# Designing a minibinder against PTS sugar transporter subunit IIA

The target is PTS sugar transporter subunit IIA from a Bacillota bacterium.

Target sequence: MIKVANYISLDRVFLFEEEKDKDTIIRKLCESIALSENITHPQKFTEDILKREKIMSTGIGLGIAIPHTKSEHVKDITIALGVSPSGIEWESLDGKPVHFIVMIAANVSQHNDYLKILAKVALVLKSEKKRNLLIHAGSPKAIYEVFSTL

Starting binder sequence: MKKLSRKEILKAAIRLLSNFGVLNFKSIKILFRLLRKYARRKGTYTFEDAVEIFFDVLESLDDEEDDDQ

Computed backbone of the complex, before any changes:
Amino acid sequence: MIKVANYISLDRVFLFEEEKDKDTIIRKLCESIALSENITHPQKFTEDILKREKIMSTGIGLGIAIPHTKSEHVKDITIALGVSPSGIEWESLDGKPVHFIVMIAANVSQHNDYLKILAKVALVLKSEKKRNLLIHAGSPKAIYEVFSTL
Amino acid sequence: MKKLSRKEILKAAIRLLSNFGVLNFKSIKILFRLLRKYARRKGTYTFEDAVEIFFDVLESLDDEEDDDQ
Repeated sequence: MIKVANYISLDRVFLFEEEKDKDTIIRKLCESIALSENITHPQKFTEDILKREKIMSTGIGLGIAIPHTKSEHVKDITIALGVSPSGIEWESLDGKPVHFIVMIAANVSQHNDYLKILAKVALVLKSEKKRNLLIHAGSPKAIYEVFSTL
Repeated sequence: MKKLSRKEILKAAIRLLSNFGVLNFKSIKILFRLLRKYARRKGTYTFEDAVEIFFDVLESLDDEEDDDQ
């Protein structure tokens, strides 16, 4: 069984209280992932994320965005989390701001693990109770704890 | 709230599956199975229903792969 917590460390969890710029937030999350041993080319990894997001927004609705890539520049799945209590314009499919960002970096060979992670993220974020916990968490540690029980 | 037809919900769910690289024959079969269930329980739909269907397809894909092994 895949556990989402195995792919997150506290230094890849962010509370965005004042930042409102989508590009800045994506780059901050990419930077945090790129500090791990799993990223072989930080600049190309960031380009892969941005290129994927430009094709079609990963803001799916319910305040959720899941920027992602399956890239040759990623050795193993690595996740970063962001929460914005006030919301960020993300060009979401429902036209509403994003509050919950889960960035998933995966290798081109990891489609099955990527699917399992995506399903686990969906379980957390489909819960209005858990979305409310995230909005009011107040710290990266509290945000991490919502996901640590997956 | 905005009301969506069954056809609009189907298009939204397919768009979501494609957007996340999980659109295939298996996910399409699950989508149609779930959409039949949703149609019998609701007269009209919202965009949030499309997101919930997308999530349910993801969960079913994960469960069915485990069961097939």

All structures and binding outcomes here are computed, not measured.

## 1. What do F20M, L58M and E65Y do to the binder?

The variant scores below the starting design and is set aside. In binder helix 1, Phe20 lies against the target's Thr58, Ile60, Ile66, His68 and Leu118; methionine keeps all but Thr58. In helix 3, Met58 keeps leucine's partners and Tyr65 gains packing against target Leu115 and Lys116, while Val51 and Leu61 lose contacts. A flexible chain may fill the Phe20 site less well than a ring, though no substitution is tested alone.

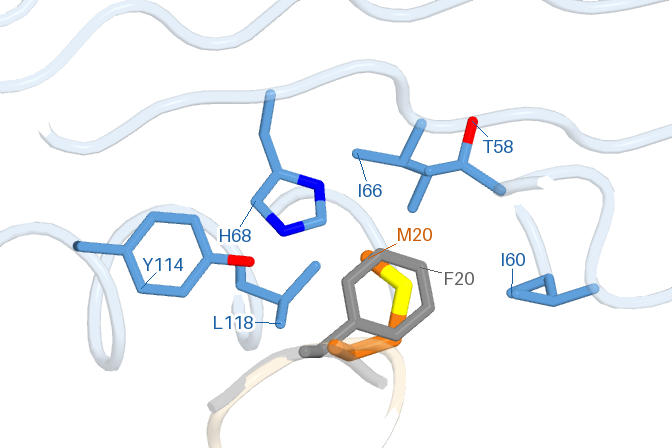
F20M, with the old side chain gray, the new one orange, and target residues including Thr58, Ile60 and Leu118 blue. Here and below, any dashes link polar atoms that lie close in one sampled model; a bond that most other predictions lack is treated as absent in the text.

## 2. How do L16N, F20Q and F54L fare?

Computed binding goes down sharply, and the variant, which the model cannot place reliably, is dropped. In the starting binder, Leu16 and Phe20 of helix 1 and Phe54 of helix 3 all meet target Ile60. Making the first two polar and shrinking the third probably dismantles this hydrophobic cluster.

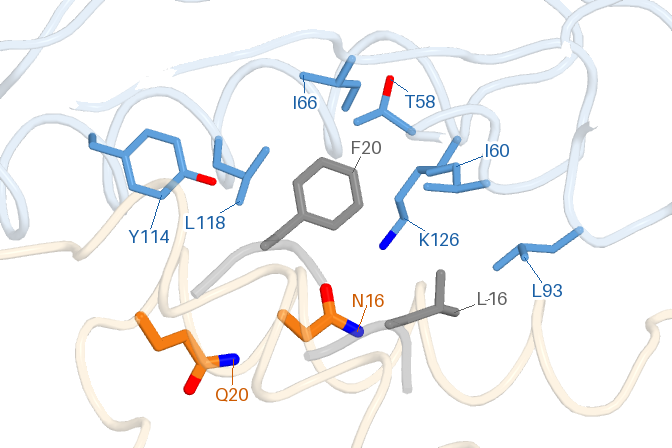
F20Q and L16N, laid onto the earlier design's pose, near target Ile60, Leu93 and Leu118.

## 3. What follows from N19W and L61F?

The pair is predicted to be very damaging and is not kept. Binder Trp19 spreads over target Arg52, Ile55, Met56 and Thr58, but gives up asparagine's hydrogen bond to the Ser57 backbone. In helix 3, Phe61 only grazes target Leu115, where leucine rests snugly, and Asp66 loses its salt bridge to target Lys116. Larger side chains and wider contact need not mean a better fit.

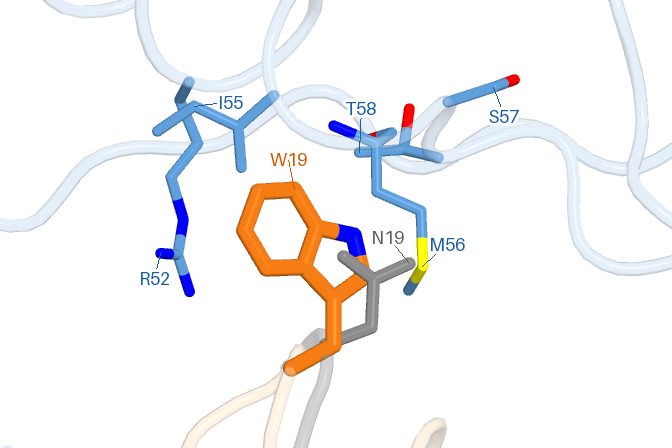
N19W beside target Arg52, Ile55, Met56, Ser57 and Thr58.

## 4. What does L61N do alone?

It is predicted to be tolerated, with little change, so the starting design remains the best so far. Binder Asn61 retains only a faint contact with target Leu115, suggesting that leucine's hydrophobic packing here contributes little.

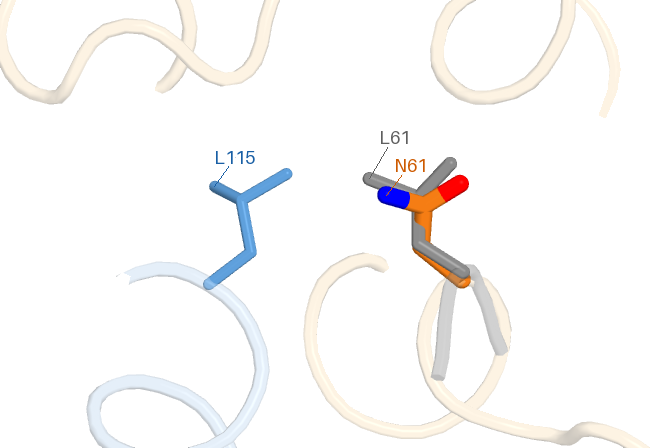
L61N next to target Leu115.

## 5. Do S5N, R15N and F47M change the prediction?

Computed binding stays about level, and none is carried forward. Binder position 5, in a loop, has no lasting target contact either way. Asn15 in helix 1 loses most of arginine's contact with target Met56, while Met47 in helix 3 takes over phenylalanine's place against target Leu93 and Asp94. That site does not appear to require a ring.

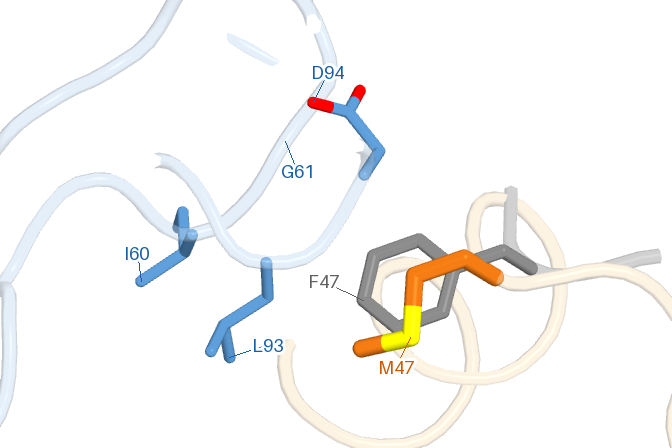
F47M with target Ile60, Gly61, Leu93 and Asp94.

## 6. What happens with N19G and E48D?

Computed binding goes up, making this the best design so far. Binder Gly19 keeps the backbone hydrogen bond to target Arg52 but sheds asparagine's contacts with Met56 and Ser57. In helix 3, Asp48 still touches target Leu62 and remains near the like-charged Asp94, while glutamate's salt bridge to Lys96 disappears. These losses do not explain the gain, and neither substitution can be credited alone.

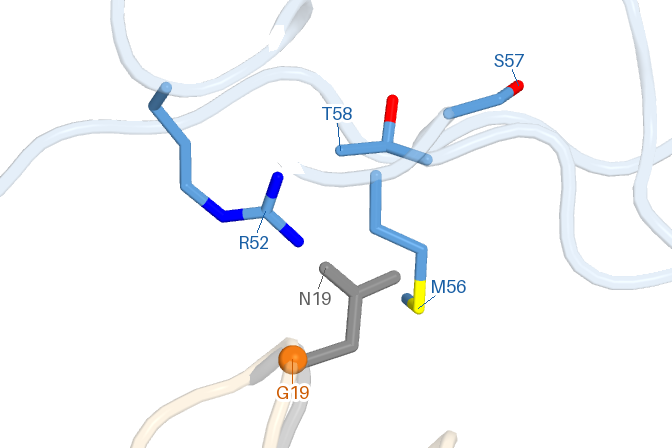
N19G beside target Arg52, Met56, Ser57 and Thr58.

## 7. What is the effect of D66E?

The variant scores about the same as the best design so far and is not adopted. Near the end of helix 3, binder Asp66 only brushes target Lys116 in that design, and the longer glutamate finds no steady partner. The position seems peripheral.

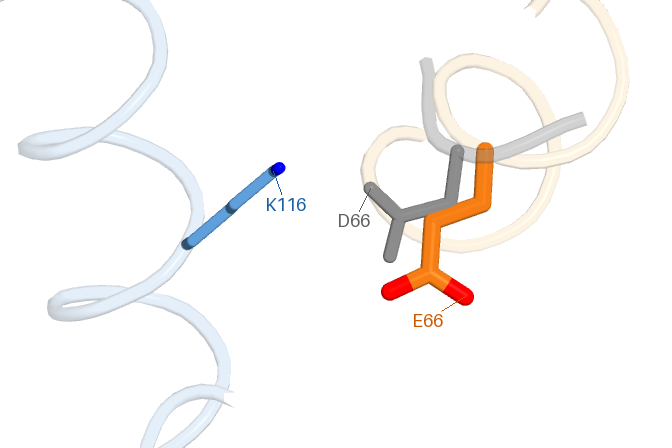
D66E near target Lys116.

## 8. How does E52L fare?

It is predicted to be advantageous and joins N19G and E48D in the best design so far. Binder Glu52, in helix 3, has no steady target contact, whereas leucine settles against Leu62 in a target loop. Binder Val51 also gains contact with target Gly61, and binder Asp62 forms a salt bridge with target Lys116. The likely benefit is a hydrophobic patch extended at its edge, where a carboxylate offers a nonpolar neighbour little.

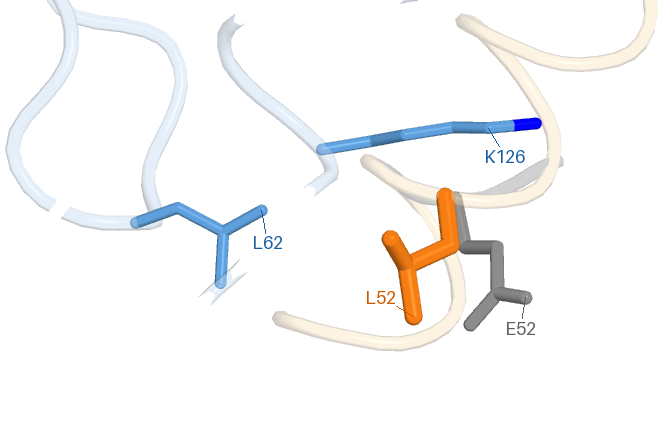
E52L with target Leu62 and Lys126.

## 9. What do L16F and F20K bring?

By the model, the variant is far less likely to bind; it has no dependable bound position and is discarded. Lysine would bring a charge into the largely nonpolar site that binder Phe20 fills, and the bulkier Phe16 might crowd target Ile60. Either could contribute.

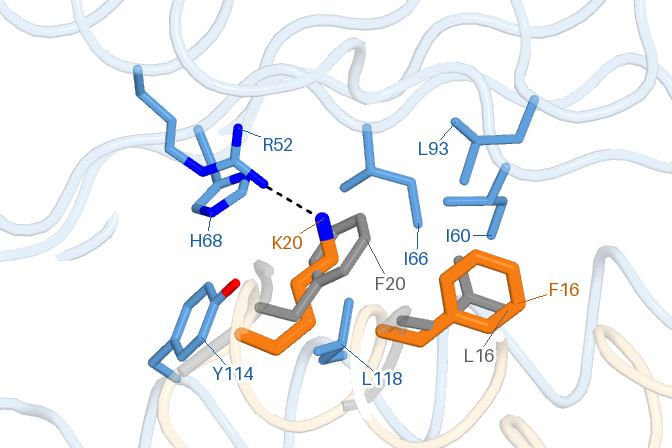
F20K and L16F with target residues including Ile60, Ile66, Leu93 and Leu118.

## 10. Where do G19F and V51I lead?

Computed binding goes down, so Gly19 and Val51 stay. Binder Phe19 touches target Arg52, Ile55, Met56, Thr58 and His68 but loses the backbone hydrogen bond to Arg52. In helix 3, Ile51 lacks valine's contact with target Gly61, and Phe54 parts from target Ile60. As with N19W, added bulk may disturb the fit along this target loop, although both variants carry a second substitution.

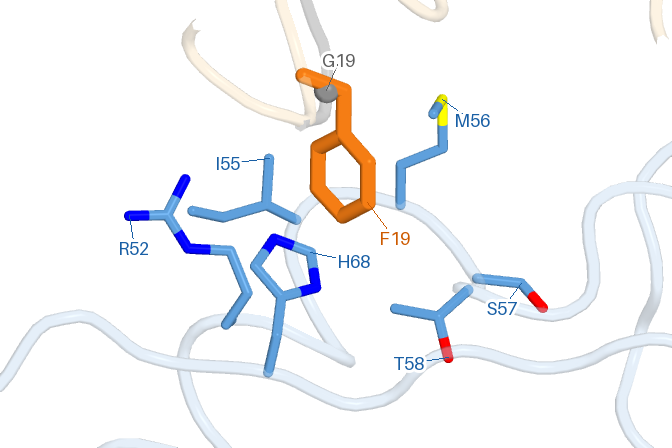
G19F among target residues including Arg52, Ile55, Met56 and His68.

## 11. How does the model respond to G21A and F54R?

The pair scores far below the best design so far, yields no trustworthy complex, and is left behind. Binder Phe54 normally rests against target Ile60, a poor partner for a charged arginine. Binder Gly21 lightly touches target Lys70 and His111 from a loop, whose shape alanine might restrict. The two possibilities cannot be separated here.

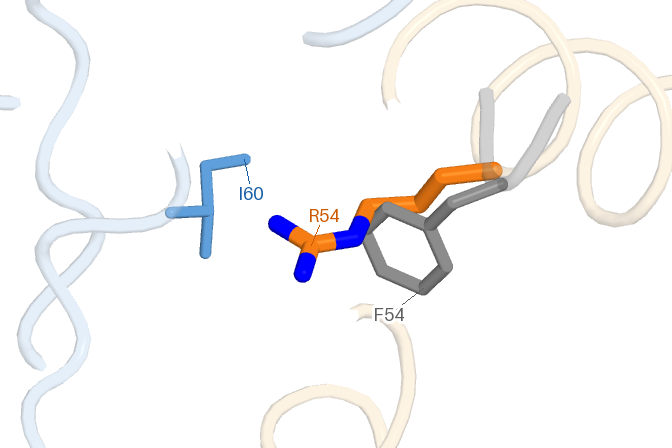
F54R, laid onto the earlier design's pose, beside target Ile60.

## 12. What comes of I9F, F47Q and D63E?

The variant is more likely to bind, by the model, and all three substitutions enter the best design so far. Binder Gln47 keeps the contacts with target Leu93 and Asp94 and adds a hydrogen bond to the Ile60 backbone, which a phenylalanine side chain cannot make. Binder Asp48 gains a hydrogen bond to the backbone of target Leu62, and binder Leu58 meets target Ala119.

Positions 9 in helix 1 and 63 in helix 3 have no steady target contact before or after. Gln47 is therefore the most plausible contributor, though indirect effects from the others remain possible.

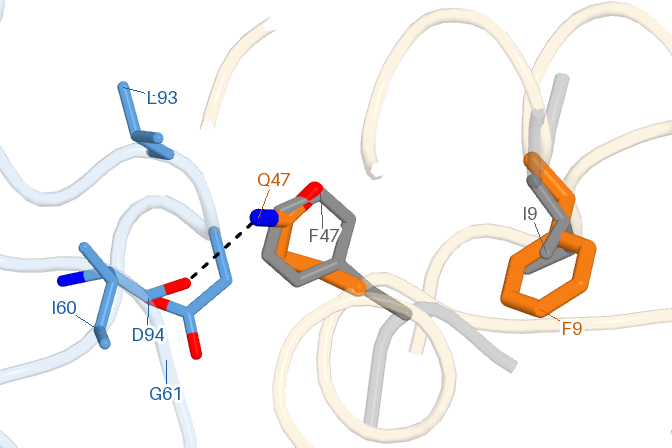
F47Q and I9F, shown with target Ile60, Gly61, Leu93 and Asp94.

## 13. What does F55Y do alone?

Computed binding goes down steeply, and Phe55 is retained. This ring in binder helix 3 sits among target Ile60, Ile64, Ala122, Leu125 and Lys126. Tyrosine loses Leu125, and binder Glu59 no longer lies against target Lys126. Since the only addition is a hydroxyl, the site probably lacks either room or a hydrogen-bonding partner for it.

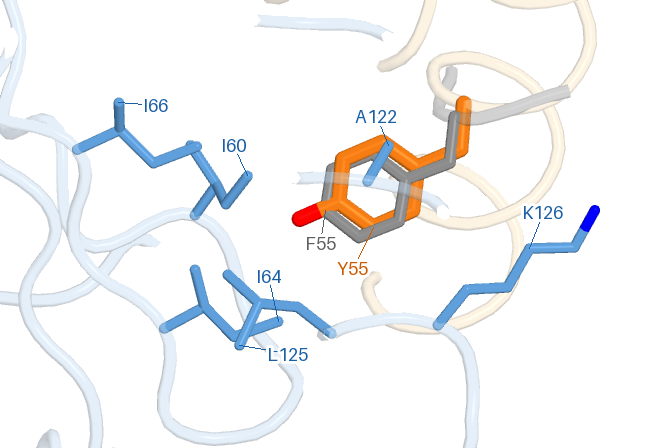
F55Y among target Ile60, Ile64, Ile66, Ala122, Leu125 and Lys126.

## 14. How do V51M, L52Y and L61F fare?

Together they are predicted to be strongly damaging and are not kept. Binder Met51 and Tyr52 retain their predecessors' partners in the target loop from Ile60 to Leu62, but binder Gln47 and Asp48 lose their hydrogen bonds to its backbone. Asp48 also stops packing against target Leu62, and binder Phe61 loses target Leu115. The larger side chains may keep helix 3 from seating closely.

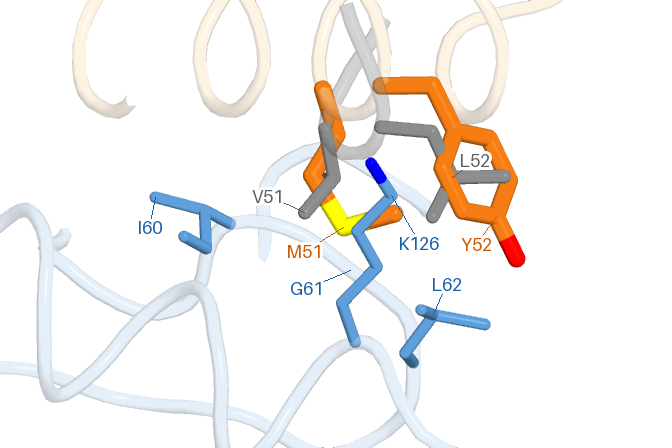
V51M and L52Y with target Ile60, Gly61, Leu62 and Lys126.

## 15. What happens with Q47A, E59Q and L61R?

The variant scores below the best design so far, which stands. Binder Ala47 cannot make glutamine's hydrogen bond to target Ile60, and Asp48 loses its own to target Leu62. Further along helix 3, Gln59 trades a salt bridge with target Lys126 for a hydrogen bond and touches Leu123, while Arg61 only skims target Leu115. A new backbone hydrogen bond from binder Gly21 to target His111 apparently does not offset the losses.

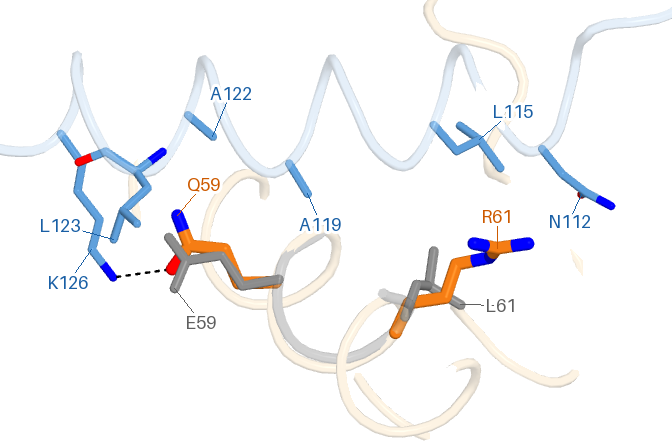
E59Q and L61R near target residues including Leu115, Leu123 and Lys126.

## 16. Does R15I change the prediction?

Computed binding is essentially unchanged, and Arg15 stays. Isoleucine hardly reaches target Met56, and binder Phe20 loses touch with target Thr58. Neither contact seems decisive, so losing Thr58 is unlikely by itself to explain the first variant's outcome.

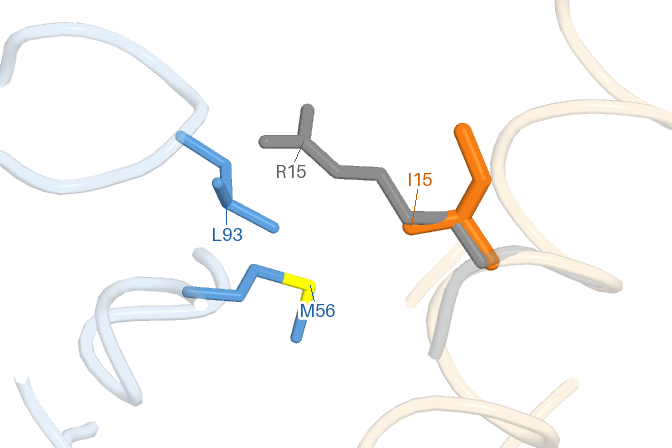
R15I with target Met56 and Leu93.

## 17. What follows from F20V, Q47N and E59W?

The model makes this variant much less likely to bind, and it is dropped. Binder Val20 keeps the backbone hydrogen bond to target Tyr114 and the contact with Leu118, but no longer reaches Thr58, Ile60, Ile66 or His68. Binder Asn47 and Asp48 lack the hydrogen bonds to the target loop, and Trp59 forfeits the salt bridge to target Lys126. An underfilled site at position 20 is one likely cause among several.

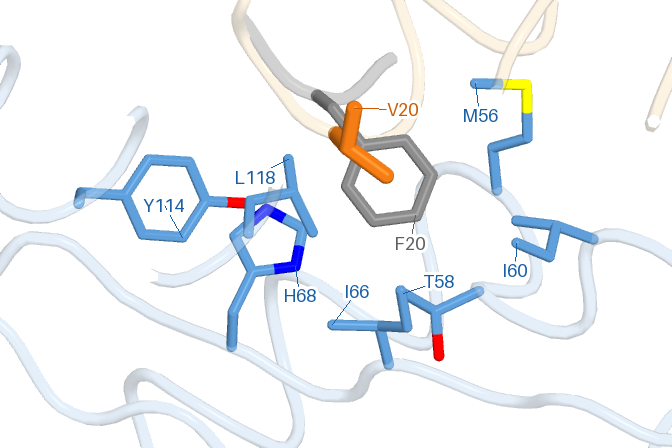
F20V with target residues including Ile60, Ile66, His68, Tyr114 and Leu118.

## 18. What do L16V, Q47M and E59S do?

Computed binding goes far down, and none is carried forward. Binder Val16 touches target Leu93 instead of Ile60, and Ser59 offers target Lys126 a hydrogen bond in place of a salt bridge. Binder Met47 loses the hydrogen bond to target Ile60, while Asp48 and Leu52 both come away from target Leu62. Methionine is tolerated in variant 5, but there it replaces phenylalanine, which has no such hydrogen bond to lose.

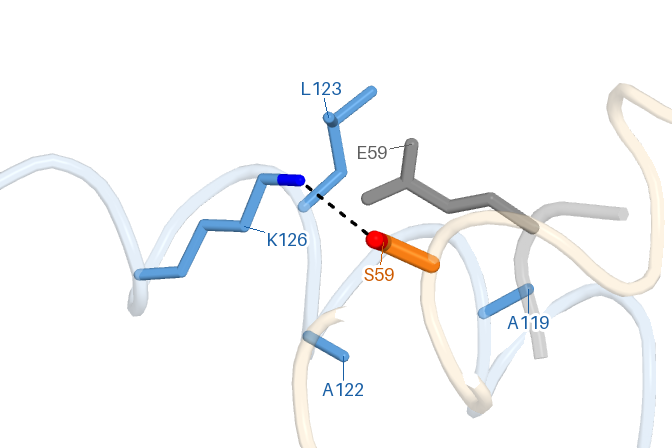
E59S beside target Ala119, Ala122, Leu123 and Lys126.

## 19. What is the effect of M1E and R15N?

The pair is predicted to be tolerated, without a gain, so the best design so far is unchanged. At the binder's N-terminus, Glu1 loses methionine's slight contact with target Lys96. Binder Asn15 only grazes target Met56, and Phe20 again leaves target Thr58. This agrees with the other variants at position 15, where arginine appears dispensable.

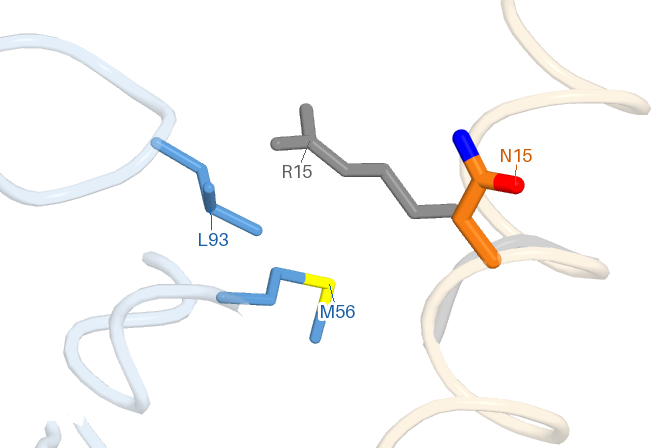
R15N with target Met56 and Leu93.

## The resulting design

The overall best is variant 12, whose computed binding is far above that of the starting design and whose interface is predicted with confidence. It carries I9F, N19G, F47Q, E48D, E52L and D63E.

Final binder sequence: MKKLSRKEFLKAAIRLLSGFGVLNFKSIKILFRLLRKYARRKGTYTQDDAVLIFFDVLESLDEEEDDDQ

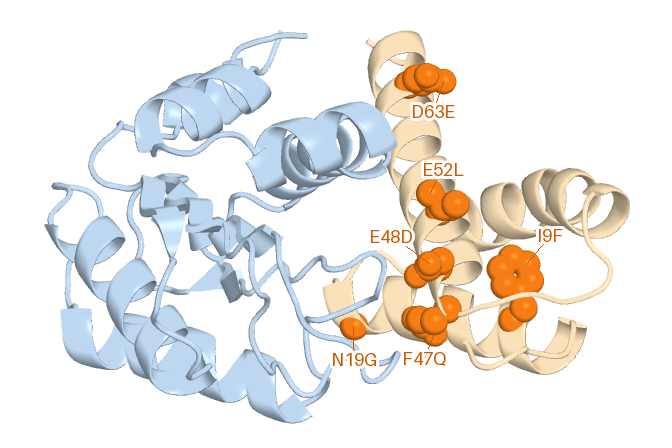
The final complex, with the target pale blue, the binder pale orange, and side chains that differ from the start as orange spheres.

## What this target wants from a binder

The predictions favor a hydrophobic core around target Ile60, supplied by binder Leu16, Phe20, Val51, Phe54 and Phe55, with Leu58 covering target Leu118 and Ala119. The evidence is most direct for Phe55, where even tyrosine is very damaging. Every variant replacing Leu16, Phe20, Val51 or Phe54 also scores lower, though always alongside other substitutions. Leucine at binder position 52 usefully extends this surface to target Leu62.

Around the core, the predictions favor Gln47 and Asp48 hydrogen-bonding to the target loop's backbone, and glycine at position 19, although each arrives in a combined variant. Acidic binder residues face the target's lysines, Asp56 and Glu59 pairing with Lys126, and Asp62 and Asp66 with Lys116. Binder positions 1, 5, 15 and 66 accept the replacements tried, and position 61 accepts asparagine.

The changes to avoid, by the model, are polar or charged groups in the core and smaller residues in place of its phenylalanines. Less certainly, the same holds for added bulk at positions 19, 51 and 61 and for removing the charge at 59. The predictions favor side chains that add contact while leaving the core and the backbone hydrogen bonds in place.